Scientist: The target is the Microcompartments protein from Aminomonas paucivorans: MDKALAVVELISVARGVAAADEMLKGGDVTLHVSCSVCPGKYLIVAGGQVGAVKSALKTGLAAGAEAVTDSLLLPNAHPDLFPALSGATDPGALASLGVVETMSGPAAVEGADAAAKAARVRLLEIRLGRGLGAKALFSFTGDVSEVRTAAKAAENLIAPKGLLVDLTVIPRPHKDLLPFVV

The starting minibinder is: MSEEEEKADTAIKLAEAIVEGASEKEIRELIDKFPKDDEKWRRILVNLIYSQLIYRKSAEEIKEWLEENKERLKELGLYDLIKKLIERYLQ

Co-folded model of the target and the binder:
């Protein structure tokens, strides 16, 4: 039962691969994400029990050393983060839609956690790289008031760090939009 | 444990100790071990502190925490940055 996440972003792909290896050796964790992102950055998301995740973060930060550009520890991650990271979400009926775009993967993961905790929304996707370069995004759906509350919570967390690119709320998205936002 | 692993261990433990409130002796030992002159490690520590603080404390508790830890944060070279982050978060 994974409850915690560690996120490490690195400016070096080679160092990132080594850091991911050390994280797997440093704790009994599952890699949810371990991939290069443009331009030449590497992103790691590891999950597990909090003790294992802390141990993995320790070895990952050490192996990454000066190449680490950002890091995050979520000791009590919202359960919706795990399917959203893997692309295995059930979209259900599309209600109001929130989309938050961030300067970095760690910001998207942290923002998605805050959004899911702040309101009754369902996470649809956390997209790290894949046409976004080093930027990222996450999306969620629910009643319009819940989506606005979740979006505000994410904005409040991300914007002070200077990592918010854009945020939009679509109260009644067109029915044909869903395949393109999941 | 390598020098870098020891720095990482210290950063992770210090962030948890200062946010959750460990003993004065434990926090002092961690601050003394922390690489205060290393900008990269200071940024890592800020991110760990900020994330844990937001997830663990109410707005009122965060304001109290900031005052209680002001001198420690100044010694770490983090006070102004953390204060700005908190103020923007709390608006």
């Amino acid at each position: 039962m994974d409850k915690a996440l560690a996120v490490v972003e690195l400016i070096s792909v080679a160092r990132g691969v080594a850091a991911a290896d050390e994280m797997l050796k440093g704790g009994d964790v599952t890699l949810h994400v371990s991939c290069s992102v443009c331009p030449g950055k590497y992103l790691i998301v590891a999950g597990g029990q909090v003790g294992a995740v802390k141990s993995a973060l320790k070895t990952g930060l050490a192996a990454g050393a000066e190449a680490v550009t950002d890091s995050l520890l979520l000791p009590n991650a919202h359960p919706d983060l795990f399917p959203a990271l893997s692309g295995a979400t059930d979209p259900g009926a599309l209600a109001s839609l929130g989309v938050v775009e961030t300067m970095s993967g760690p910001a998207a993961v942290e923002g998605a956690d805050a959004a899911a905790k702040a309101a009754r929304v369902r996470l649809l996707e956390i997209r790290l790289g894949r046409g976004l370069g080093a930027k990222a995004l996450f999306s969620f759906t629910g009643d319009v008031s819940e989506v606005r509350t979740a979006a505000k919570a994410a904005e409040n967390l991300i914007a002070p760090k200077g990592l918010l690119v854009d945020l939009t709320v679509i109260p009644r998205p067109h029915k044909d939009l869903l395949p393109f936002v999941v | 444990m390598s020098e870098e692993e020891e720095k990482a261990d210290t950063a992770i433990k210090l962030a948890e100790a200062i946010v959750e409130g460990a003993s004065e002796k434990e926090i002092r030992e961690l601050i003394d071990k922390f690489p205060k002159d290393d900008e990269k490690w200071r940024r890592i520590l800020v991110n760990l502190i900020y994330s844990q603080l937001i997830y663990r404390k109410s707005a009122e508790e965060i304001k109290e925490w900031l005052e209680e830890n002001k001198e420690r944060l100044k010694e770490l070279g983090l006070y102004d940055l953390i204060k700005k982050l908190i103020e923007r978060y709390l608006q």

The structures and binding outcomes we discuss all come from computation, not measurement.

What does Leu85Met do in the binder's fifth helix?

Colleague: It gives a poorer predicted binder. Methionine is more flexible than leucine, but neither design settles into a reliable pose, so no contact explains the difference.

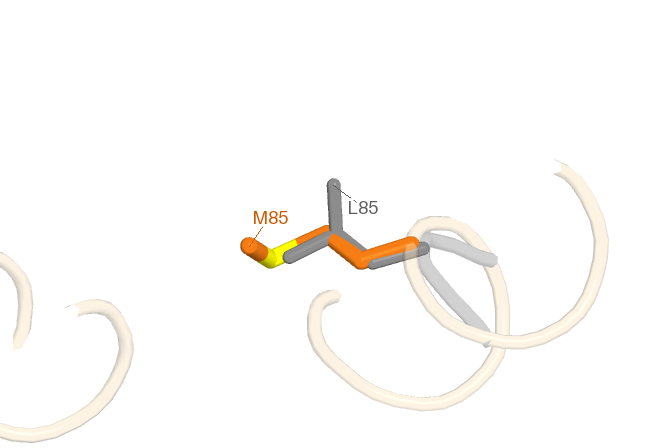
Leu85Met, with the old binder laid onto the new pose, the old side chain gray and the new one orange; target residues, blue in the close-ups, are too distant to appear here. The close-ups each come from a single predicted structure, whose polar contacts are dashed; the text goes by what most predictions agree on, which may be fewer bonds.

Scientist: And Ser51Arg, in the third helix?

Colleague: Predicted affinity is lower. A small hydroxyl gives way to a long, positive side chain, and the binder's placement stays uncertain.

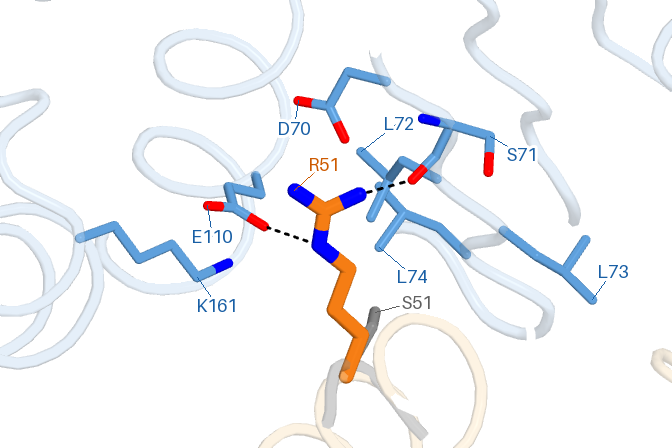
Ser51Arg with target residues Asp70 to Leu74, Glu110 and Lys161.

Scientist: What about Asp9Thr, in the first helix?

Colleague: It is predicted to be damaging. It removes a negative charge, but without a dependable pose I can't name a lost partner.

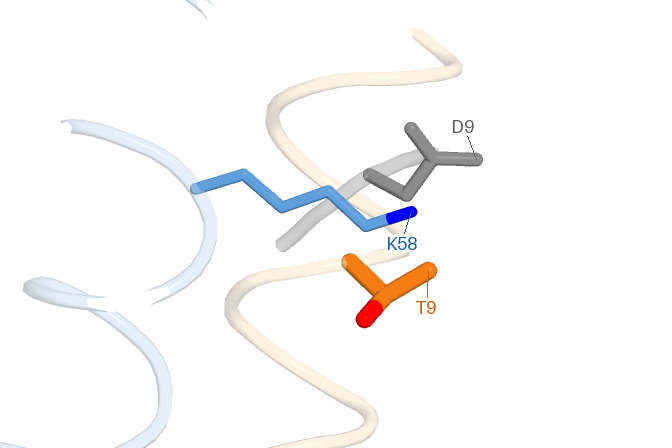
Asp9Thr with the target's Lys58.

Scientist: Glu5Gln together with Asn47His?

Colleague: That variant is predicted to bind more weakly. One replacement neutralizes an acid and the other swaps an amide for a ring, with no clear docking before or after.

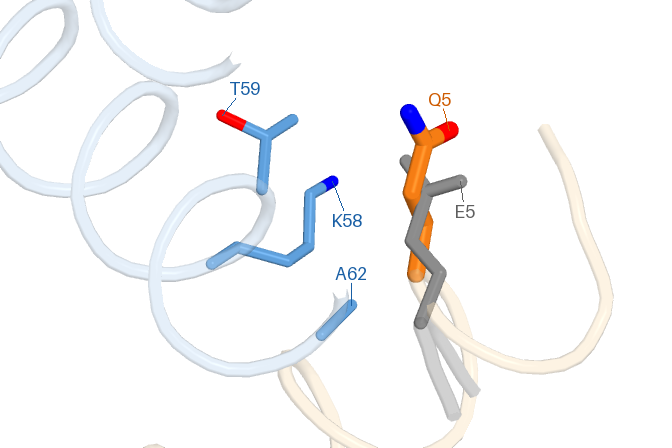
Glu5Gln with the target's Lys58, Thr59 and Ala62.

Scientist: How does Glu16Phe fare?

Colleague: It is predicted to be tolerated, with little change. Trading an acid for an aromatic ring in the first helix leaves the pose unresolved.

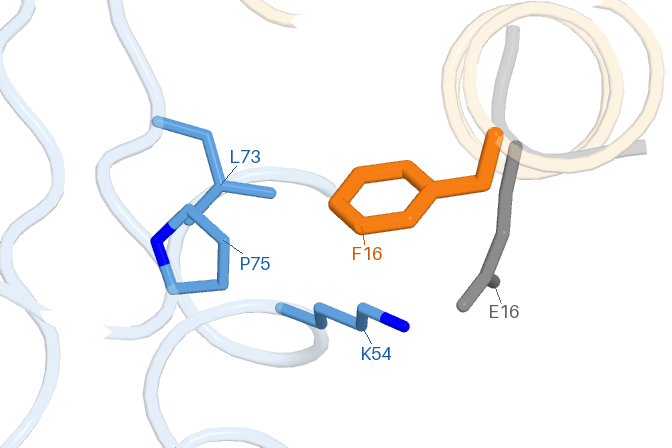
Glu16Phe with the target's Lys54, Leu73 and Pro75.

Scientist: And Ala8Leu with Tyr55Arg?

Colleague: The pair is expected to reduce affinity. It adds bulk to the first helix and positive charge to the third, but yields no trustworthy contacts.

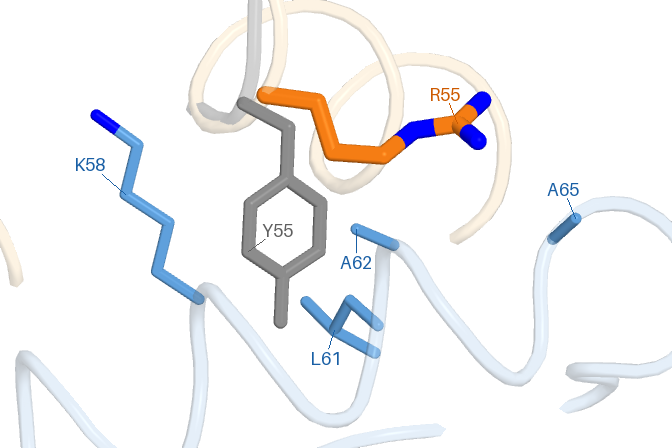
Tyr55Arg with the target's Lys58, Leu61, Ala62 and Ala65, the old binder laid onto the new pose.

Scientist: What about Glu5Val with Ala8Asp?

Colleague: This is a poorer predicted binder. The negative charge moves about one helical turn, and the pose is still too uncertain to interpret.

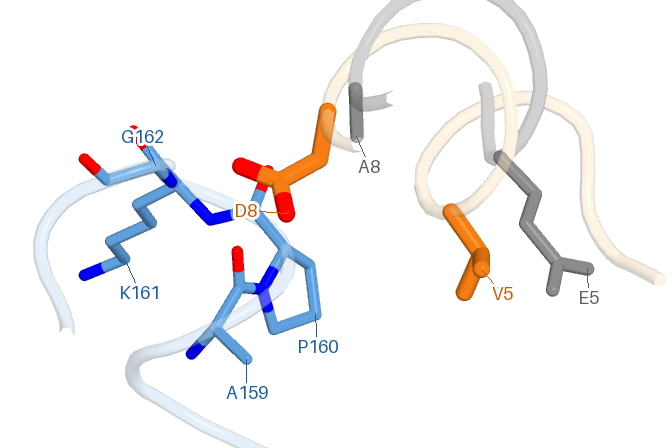
Glu5Val and Ala8Asp with target residues Ala159 to Gly162, the old binder laid onto the new pose.

Scientist: What does Tyr55Gln do?

Colleague: It is predicted to bind more tightly, and replaces the start as the incumbent. A credible pose now appears, with Gln55 hydrogen-bonding to the backbone of the target's Leu73 and resting against its Leu74. A slim, neutral amide can donate and accept hydrogen bonds, so it may suit this strand better than tyrosine's rigid ring.

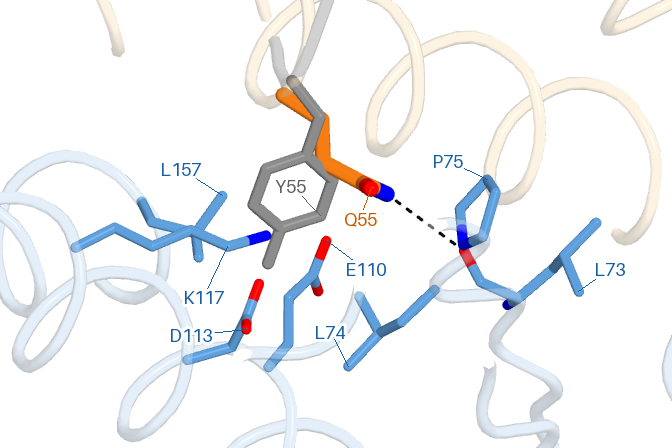
Tyr55Gln with target residues including Leu73, Leu74, Pro75 and Glu110.

Scientist: On that background, what about Leu85Met with Arg88Glu?

Colleague: Predicted affinity is much higher, and both replacements join the incumbent. Leu85 touches the target's Pro160, whereas Met85 also reaches the neighboring Lys161. Position 88 lies against Pro160 either way, and the binder's Tyr50 now joins it. This comes despite the binder's Asn47 losing its hydrogen bond to the target's Asp70, and the binder's Asp38 approaching the like-charged target Glu66.

Methionine's reach and an acid near a lysine could both help. Neither can take the credit alone, particularly as Leu85Met by itself is unfavorable in the starting design.

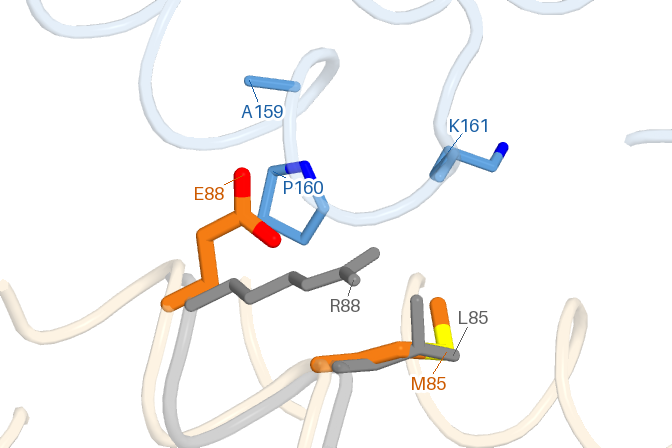
Leu85Met and Arg88Glu with the target's Ala159, Pro160 and Lys161.

Scientist: And Arg56Leu, in the third helix?

Colleague: Predicted affinity is essentially unchanged, so the incumbent stays. Arg56 only grazes the target's Pro75, and leucine makes no lasting contact, suggesting that this position contributes little.

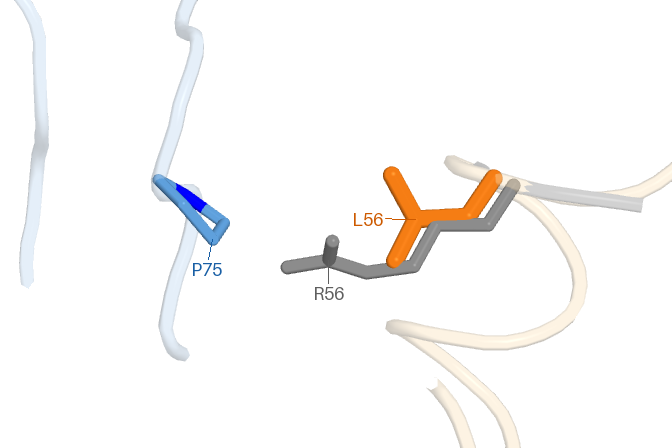
Arg56Leu with the target's Pro75.

Scientist: What happens with Met1Gln and Met85Gly?

Colleague: Together they are predicted to be severely damaging. The binder's Met1 merely brushes the target's Lys58, while Met85 lies against the target's Pro160 and Lys161. The variant has no reliable pose. Glycine removes that packing and tends to destabilize helices, making it the likelier cause, though the pair isn't separated.

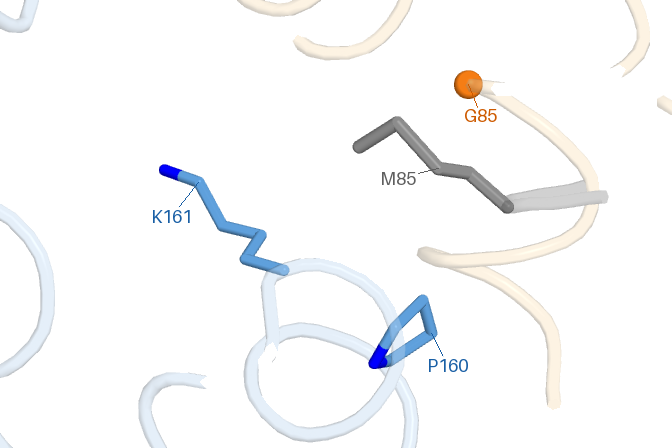
Met85Gly with the target's Pro160 and Lys161, the variant laid onto the earlier design's pose.

Scientist: How about Arg43Ile, in the third helix?

Colleague: It is predicted to bind far more weakly. Arg43 hydrogen-bonds to the backbone of the target's Val68 and Thr69. Isoleucine's short, nonpolar side chain cannot do that and finds no steady partner. The binder's Met85 also loses its packing, so the effect seems to spread across the interface.

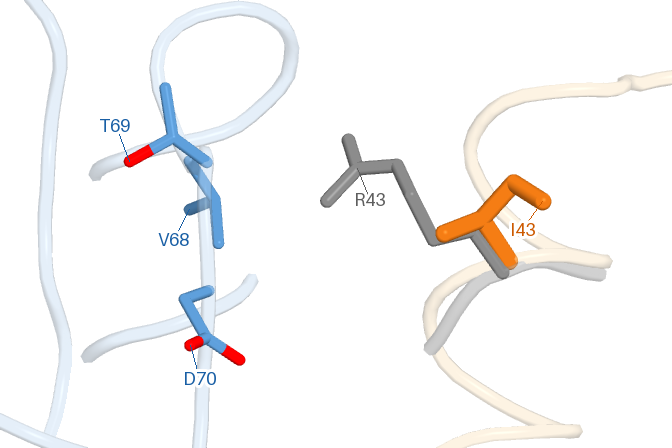
Arg43Ile with the target's Val68, Thr69 and Asp70.

Scientist: And Met85Ile with Glu88Arg?

Colleague: That makes a much poorer predicted binder. Ile85 scarcely reaches the target's Pro160 and misses Lys161, while the binder's Tyr50 loses its packing against the target's Leu157 and Pro160. Arg88 keeps contact with Pro160 and adds a hydrogen bond to its backbone, and the Asp38 charge conflict disappears, but these gains don't compensate. Isoleucine may be too short, or arginine unwelcome near Lys161.

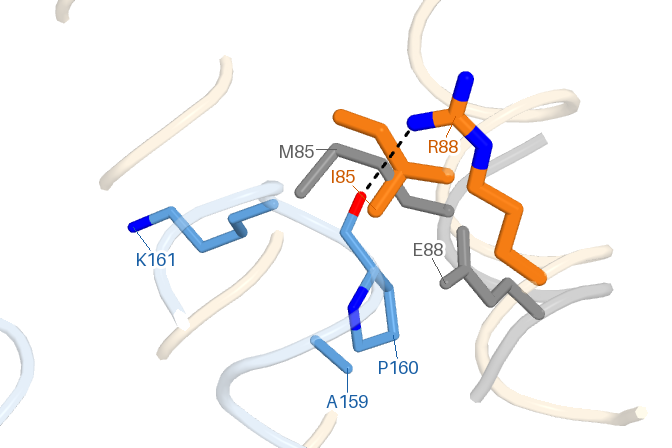
Met85Ile and Glu88Arg with the target's Ala159, Pro160 and Lys161.

Scientist: What does Glu5Tyr do?

Colleague: It is expected to reduce affinity. Glu5 sits against the target's Ala62, whereas tyrosine lies on its Lys58 and Thr59. The binder's Asp9 gains a salt bridge with Lys58, but its Arg43 loses the bond to Thr69. The ring may shift the binder unfavorably, although these mixed changes don't settle the cause.

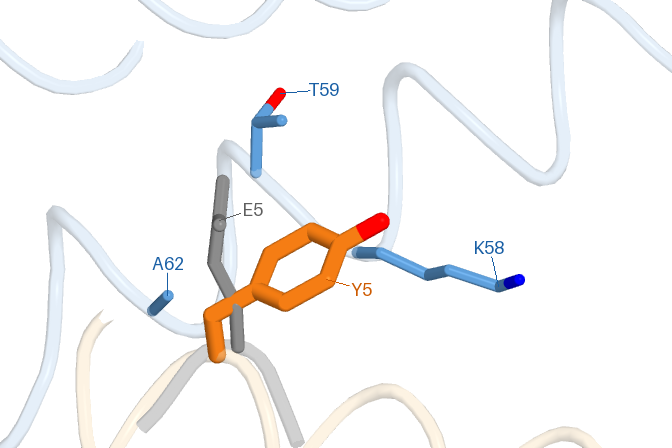
Glu5Tyr with the target's Lys58, Thr59 and Ala62.

Scientist: And Ile54Val with Ile86Val?

Colleague: The pair is predicted to be advantageous, and this variant becomes the incumbent. Position 54 keeps its contact with the target's Leu157, and position 86 has no steady target contact with either residue. The binder's Lys40 gains a salt bridge with the target's Glu66. Arg43 again loses its bond to Thr69, so that bond looks dispensable. The smaller side chains may let the helices settle differently, but their contributions can't be separated.

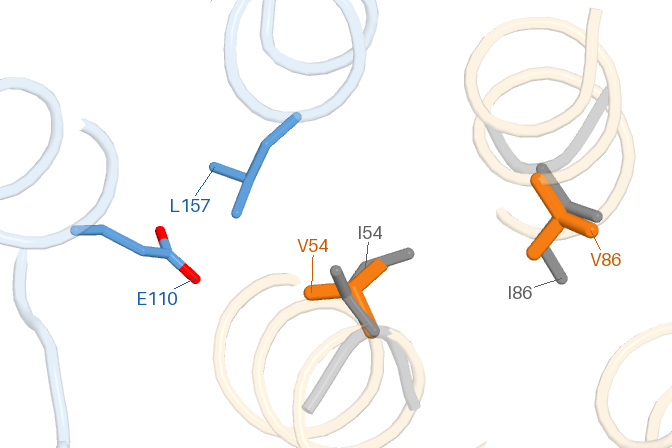
Ile54Val and Ile86Val with the target's Glu110 and Leu157.

Scientist: What about Glu16Gln with Lys40Tyr?

Colleague: Predicted affinity is far lower. The binder's Glu16 forms a salt bridge with the target's Lys54, while Lys40 pairs with the target's Glu66 and lies along its Ala65. Both replacements remove a charge, and the pose becomes uncertain. The lost bridges are a plausible cause, though either could dominate.

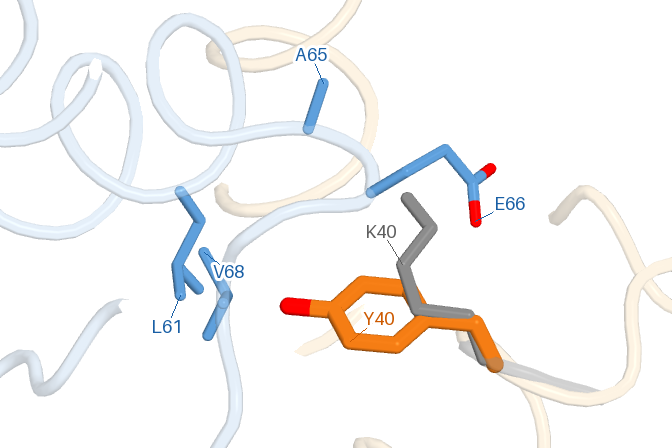
Lys40Tyr with the target's Leu61, Ala65, Glu66 and Val68, the variant laid onto the earlier design's pose.

Scientist: Which design is best overall?

Colleague: The one carrying Ile54Val, Tyr55Gln, Leu85Met, Ile86Val and Arg88Glu. It is a far better predicted binder than the start, with a confidently modelled interface. Its sequence is: MSEEEEKADTAIKLAEAIVEGASEKEIRELIDKFPKDDEKWRRILVNLIYSQLVQRKSAEEIKEWLEENKERLKELGLYDLIKKMVEEYLQ

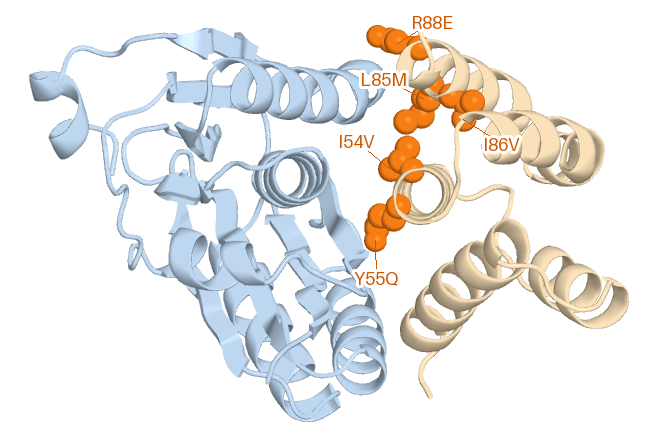
The final complex, with the target pale blue, the binder pale orange and side chains that differ from the start as orange spheres.

Scientist: So what does this target want from a binder?

Colleague: The predictions favor polar side chains along the target's strand and nearby Glu110. The binder's Gln55 bonds to the Leu73 backbone, Asn47 to Asp70 and Ser51 to Glu110, with Gln55 having the clearest individual support.

They also favor covering the target's Asn156 to Lys161 stretch with the binder's Tyr50, Val54, Tyr89 and flexible Met85, alongside an acidic Glu88. Tyr50 adds a hydrogen bond to the Leu157 backbone. On the target helix bearing Leu57, Lys58 and Leu61, the binder's Ala8, Ile12, Trp41 and Ile44 provide nonpolar packing. Complementary charges flank this patch, with the binder's Glu16 meeting the target's Lys54 and its Lys40 meeting Glu66.

The predictions argue against removing both of those charges, against tyrosine at binder position 5, and against isoleucine at 43, even though Arg43 is not among the final contacts. Shortening Met85 also looks risky, although that evidence comes only from paired replacements.